# Nanobody substitutions against a Hahella HTH merR-type domain-containing protein

The target is an HTH merR-type domain-containing protein from Hahella: MAREIKIDVTYSFTLGELSDRAGVSPDFILELVDLGVLEPTRKDKVLIFESRSLARLQRARRLQRDLDVNLPGIAMCLDLLDEIKQLRWEIDNLRRLHKSEFEE

The starting binder is a nanobody, numbered sequentially like the target: DVQLQESGGGLVQAGGSLRLSCAASGSDLIAYDVGWWRQAPGKEREFVARIKVDGTAQLADSVKGRFTISIDSAENTLALQMNRLKPEDTAVYYCFAEDDRRYWGQGTQVTVSS

Predicted complex (target, then binder):
């Protein structure tokens, strides 16, 4: 049976840092924030993005560049892709649980 | 896209330790779910360990307590520390990264002798 453990490996970015790291304009990032695709925290007057935002931003950039998907389409695709990842995880967990139950 | 290259495999006696490394290029590992799978001769590839983007990790029951997975974001590398190795840990170990696609390295051989 596989068990989750918490690892302290989260990273935080300002808007400028995220823009530089992902290779996209700050305006593109802010449009994704407006659409609810990215959900930064506001600390004082500064937006703070976490690693999940970098992940979603890179996926959004790939959809835009490779498939020419517009911003509303990117938002829908990212939500669907998150669900697919979650379902893959659930399948993996069920397989590990099933194997553990029959290991002897 | 991300390219992955494993290193650190080799021959080790039972009870020994080995550290695998996976170097990534083309993208930041912190933006992916990353981990290790292994495949013994004649068997299906099986999950070993992963770190999700949200900072949680999972290890297979067969390696829990013996293996540790970590990321070095500055070097853009993923590591698997393997302690108290057993002959049944013998396999080709594959690094993987996952977003909406799964990317695999070429594998590195780990052989544990009794």
């Amino acid at each position: 049976m596989a068990r989750e453990i918490k690892i302290d490996v989260t990273y935080s970015f300002t808007l400028g840092e995220l823009s530089d790291r992902a290779g996209v304009s700050p305006d593109f990032i802010l449009e994704l924030v407006d659409l609810g695709v990215l959900e930064p925290t506001r600390k004082d007057k500064v937006l703070i993005f976490e690693s999940r935002s970098l992940a979603r931003l890179q996926r959004a950039r790939r959809l835009q560049r490779d498939l020419d998907v517009n911003l509303p389409g990117i938002a829908m695709c990212l939500d669907l892709l998150d669900e697919i990842k979650q379902l893959r995880w659930e399948i993996d967990n069920l397989r590990r649980l099933h194997k553990s139950e029959f290991e002897e | 896209d991300v390219q992955l290259q494993e290193s650190g495999g080799g021959l080790v006696q039972a009870g020994g330790s080995l550290r695998l490394s996976c170097a990534a290029s083309g993208s930041d590992l912190i933006a992916y779910d990353v981990g290790w799978w292994r495949q013994a001769p004649g068997k299906e590839r099986e999950f070993v360990a992963r770190i999700k983007v949200d900072g949680t990790a999972q290890l297979a029951d067969s390696v829990k307590g013996r293996f540790t997975i970590s990321i070095d974001s500055a070097e853009n590398t993923l590591a698997l520390q393997m302690n108290r190795l057993k002959p049944e840990d013998t396999a080709v170990y594959y690094c993987f990264a996952e977003d909406d696609r799964r990317y695999w390295g070429q594998g590195t051989q780990v052989t544990v002798s009794s």

Every structure and binding outcome described here is computed, not measured.

## 1. A57->F and R102->Y

In CDR2, A57 makes a backbone hydrogen bond with target I5 and rests against I7. In CDR3, R102 forms a salt bridge with target D92, though it lies near the like-charged R88. With both replaced, computed binding goes down, and the starting design remains the running best.

F57 contacts target I5 and I7 but lacks the hydrogen bond, while Y102 finds no steady partner. Either loss could be responsible.

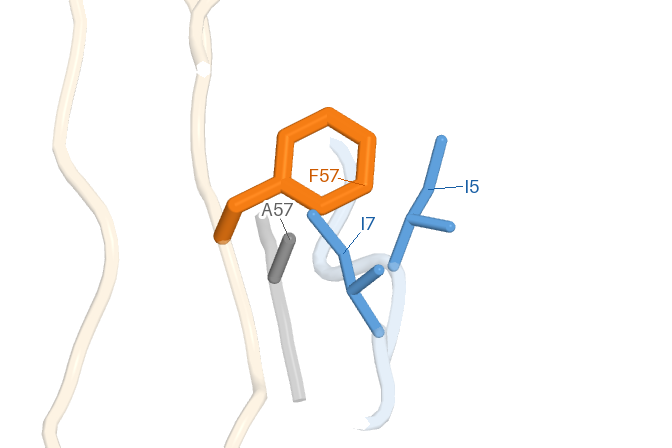
A57->F beside target I5 and I7, with the old side chain gray, the new one orange and target residues blue. Each close-up shows one of several predicted models, with close polar atoms joined by dashes; the description keeps to bonds found in a majority of the models.

## 2. Y32->I

Y32, in CDR1, only grazes target Q58. Isoleucine gives a predicted gain and joins the running best.

I32 has no steady target contact. Elsewhere, framework W37 meets target W89, while binder F47 loses target R96 and binder V53 loses target S51. Any benefit is probably indirect, through a change in how the nanobody sits.

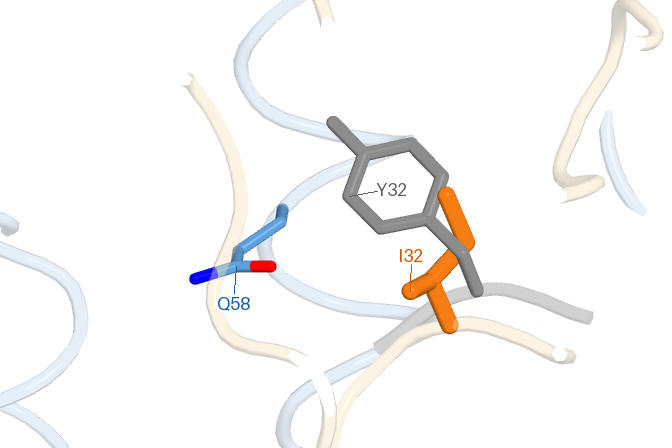
Y32->I near target Q58.

## 3. D100->W

CDR3's D100 forms salt bridges with target R59 and R62 and touches L81. The tryptophan mutant ranks worse and is set aside.

W100 lies against target R59, R62, L63 and L81, and its backbone hydrogen-bonds to R88. The added surface apparently cannot make up for the lost charge pairing.

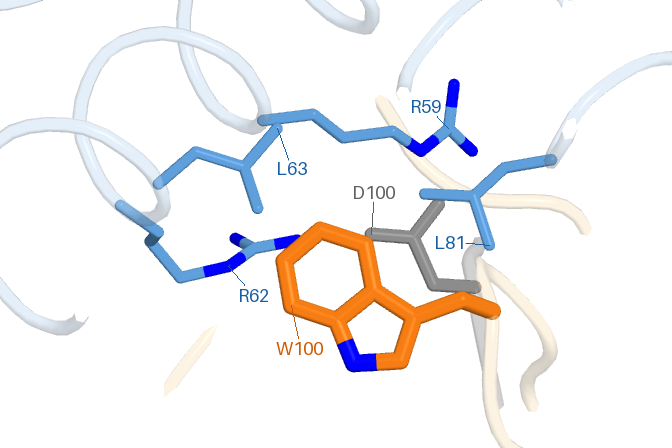
D100->W among target R59, R62, L63 and L81.

## 4. R50->L and V53->Y

Both positions are in CDR2, where R50 leans on target W89 and V53 on the helical target residues R52 and A55. Predicted affinity is lower for the pair, so neither is kept.

L50 and Y53 retain those partners, and binder L59 and K64 gain contacts with the target's N-terminal strand. The contacts explain neither the loss nor which substitution causes it.

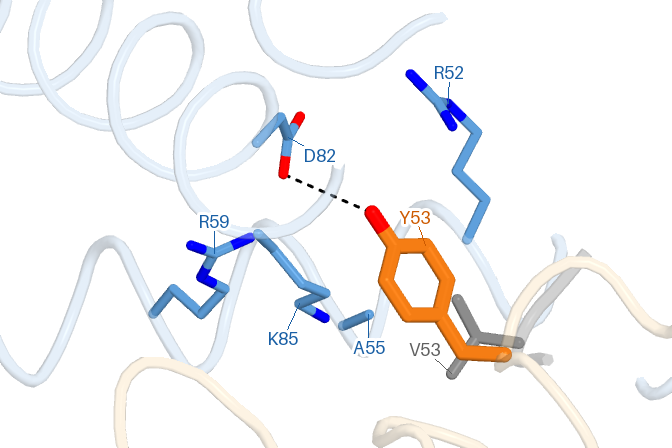
V53->Y with target R52, A55, R59, D82 and K85.

## 5. F96->I

The ring of F96, in CDR3, sits against target W89. Isoleucine brings a predicted loss, and phenylalanine stays.

I96 makes no steady target contact. Binder W37 also parts from W89, and binder D100 loses its salt bridge to target R59. The shorter side chain probably cannot complete the aromatic cluster around W89.

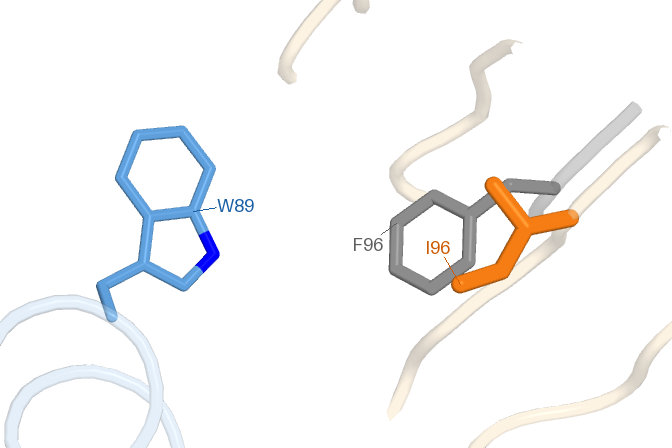
F96->I beside target W89.

## 6. D28->V

D28, in CDR1, forms a salt bridge with R21 on a target helix. Computed binding goes down with valine, leaving the running best unchanged.

V28 barely reaches R21, and nearby binder I30 loses target L54. CDR3 contacts with target R59 and R88 also lapse. The carboxylate seems to anchor CDR1 in a way that a neutral side chain cannot.

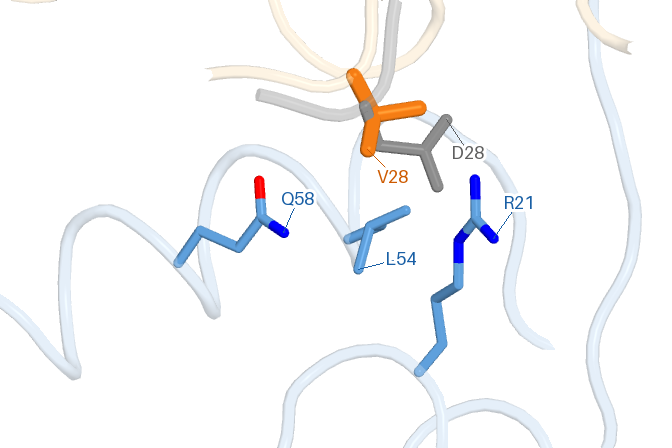
D28->V with target R21, L54 and Q58.

## 7. A31->G

A31, also in CDR1, nestles against target L54 and A55. The glycine mutant ranks far worse and is discarded.

G31 only brushes target S51 and A55. Binder S73 loses target Y11, and the bridge from binder D100 to target R59 opens. The alanine methyl probably fills a snug hydrophobic spot, and glycine may also loosen the loop.

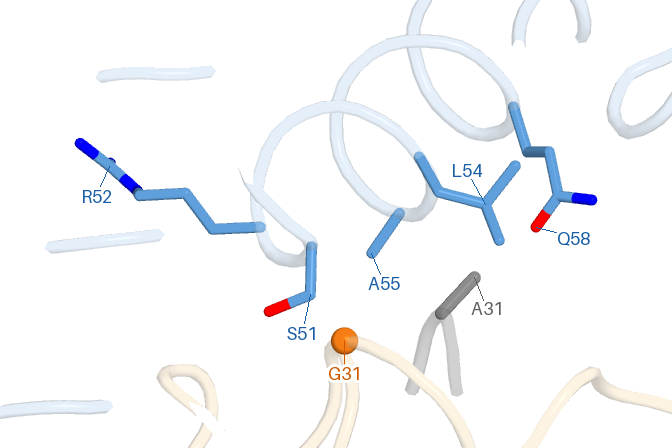
A31->G with target S51, R52, L54, A55 and Q58.

## 8. R50->I

CDR2's R50 contacts target W89 without forming a salt bridge. With isoleucine, predicted affinity is higher, and this mutant becomes the running best.

I50 touches the same tryptophan, so the contacts alone do not explain the gain. Plausibly, a nonpolar group suits the ring while removing positive charge near target K85 and R88. The leucine in mutant 4 came with V53->Y, so its own effect is unknown.

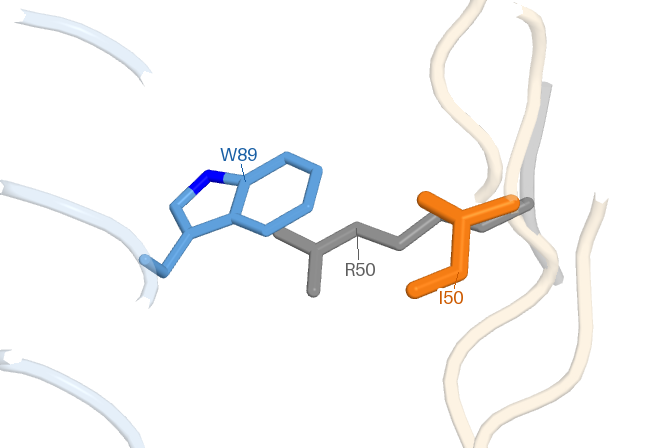
R50->I against target W89.

## 9. D100->E

CDR3's D100 now bridges target R59 and R62, rests against R59 and L81, and hydrogen-bonds to R88 through its backbone. Lengthening it to glutamate gives a predicted loss, so aspartate is retained.

E100 keeps the salt bridges and the L81 contact, but loses the backbone bond and the close fit against R59. Together with mutant 3, this suggests that both charge and length matter.

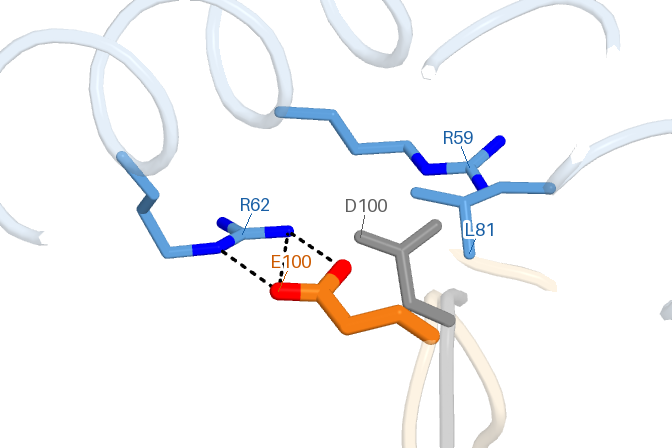
D100->E with target R59, R62 and L81.

## 10. G55->M and L59->M

In CDR2, G55 lightly touches target I7, and L59 lightly touches target I5. Computed binding goes up, and both methionines enter the running best.

M55 makes a backbone hydrogen bond with I7 and lays its side chain against target Y11. Binder V53 gains backbone hydrogen bonds to target S51 and R52, while M59 only skims target A2, R3 and I5. CDR2 appears better seated, although this mutant cannot separate the two substitutions.

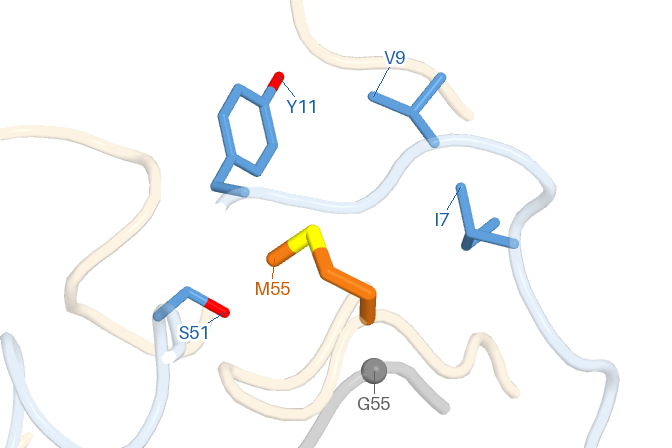
G55->M with target I7, V9, Y11 and S51.

## 11. R102->V

CDR3's R102 lies along target R88 and pairs with D92. Predicted affinity is much lower with valine, which is rejected.

V102 has no steady target contact. Binder W37 loses target D92, and binder D100 loses its backbone bond to R88. Like tyrosine in mutant 1, valine cannot form the salt bridge, which probably helps hold CDR3 against this helix.

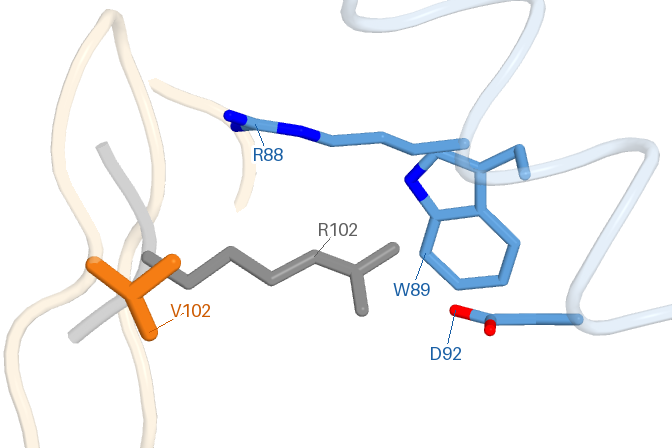
R102->V near target R88, W89 and D92.

## 12. V53->W

V53, in CDR2, fits against target R52 and A55, with backbone hydrogen bonds to S51 and R52. Tryptophan produces a large predicted loss and is not carried forward.

W53 keeps the S51 bond and still touches R52, but loses A55 and the R52 bond. Binder S73 gains a hydrogen bond to target R21, while binder W37 and F96 both leave target W89. The bulky ring likely shifts the nanobody, and bulk may also have hurt with tyrosine in mutant 4.

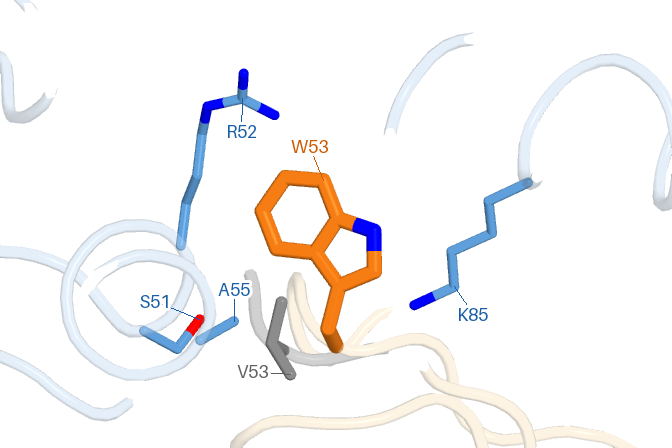
V53->W with target S51, R52, A55 and K85.

## 13. D100->W

This substitution recurs in a binder that now carries I50, M55 and M59. CDR3's D100 still bridges target R59 and R62, touches L81 and bonds to R88. The mutant ranks far worse, and the running best stands.

W100 preserves contact with R59 and L81 and the backbone bond to R88, but forms no salt bridge. Binder W37 also loses target W89. Again, charge pairing appears more valuable here than bulk.

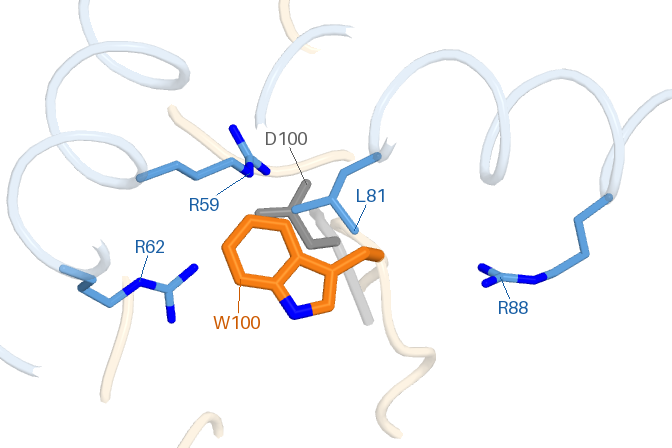
D100->W with target R59, R62, L81 and R88.

## 14. M59->L

M59, in CDR2, makes only glancing contact with target A2, R3 and I5. Restoring leucine leaves computed binding about the same, and the running best keeps methionine.

L59 is similarly peripheral, grazing R3 and I5. Since reverting it makes little difference, G55->M probably accounts for the predicted gain in mutant 10.

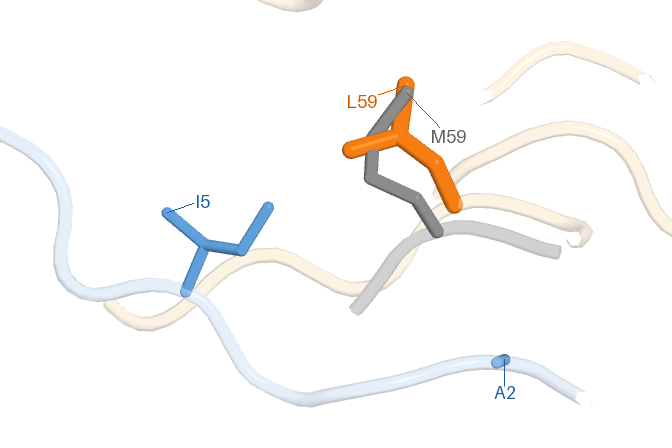
M59->L near target A2 and I5.

## 15. D28->Y

CDR1's D28 still pairs with target R21. Computed binding goes down sharply with tyrosine, so aspartate stays.

Y28 rests against target R21 and L54 without a salt bridge. Farther away, binder F96 and E98 lose their contacts with target W89, and binder V53 loses its bond to target R52. As with valine, the missing charge is the likely cause, perhaps compounded by the ring's size.

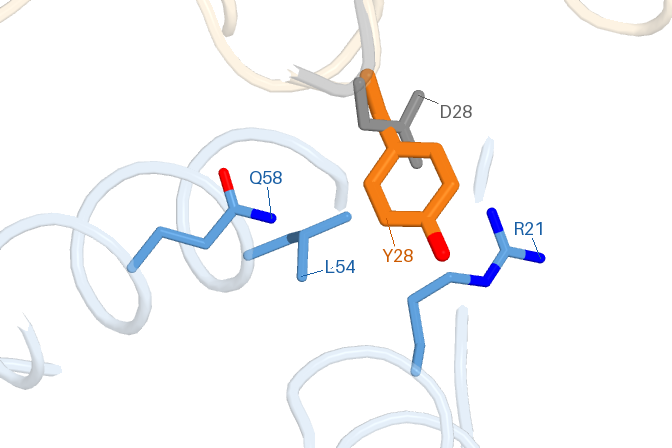
D28->Y with target R21, L54 and Q58.

## 16. V53->D

CDR2's V53 sits against target R52 and A55 and bonds through its backbone to S51 and R52. The aspartate mutant ranks worse and is dropped.

D53 keeps A55 and gains a salt bridge with target K85, but gives up the backbone bonds and the R52 contact. Binder W37 and F96 again leave target W89. Considering tyrosine and tryptophan too, this site seems to prefer a compact, nonpolar side chain.

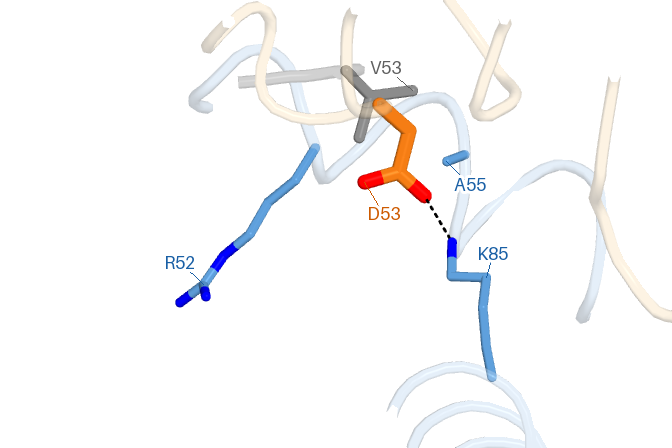
V53->D with target R52, A55 and K85.

## The final design

Mutant 10 is the overall best, carrying Y32->I, R50->I, G55->M and L59->M. It ranks far better than the start, and its interface is predicted with confidence.

Its sequence is: DVQLQESGGGLVQAGGSLRLSCAASGSDLIAIDVGWWRQAPGKEREFVAIIKVDMTAQMADSVKGRFTISIDSAENTLALQMNRLKPEDTAVYYCFAEDDRRYWGQGTQVTVSS

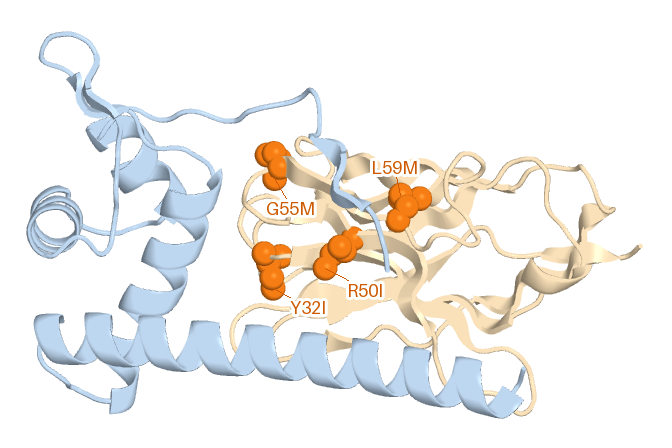
The final complex, with the target pale blue, the binder pale orange and side chains that differ from the start as orange spheres.

## What the target wants

The predictions favor matched charges on the target's helices: binder D28 for target R21, binder D100 for target R59 and R62, and binder R102 for target D92. Binder D33, E98 and D99 add salt bridges to target K85, R88 and R62, respectively, though they were not varied.

Target W89 is best served by nonpolar neighbors, namely binder I50 and the rings of W37, F47 and F96. The patch around target A55 suits the compact binder residues A31 and V53. Target I5 and I7 offer backbone hydrogen bonds to binder A57 and M55, with the methionine also covering target Y11. Away from steady contact, binder position 32 favors isoleucine over tyrosine, and position 59 accepts leucine or methionine.

The predictions argue against trading salt bridges for hydrophobic surface, lengthening the binder's D100, removing its A31 methyl or F96 ring, and placing bulk or negative charge at its position 53.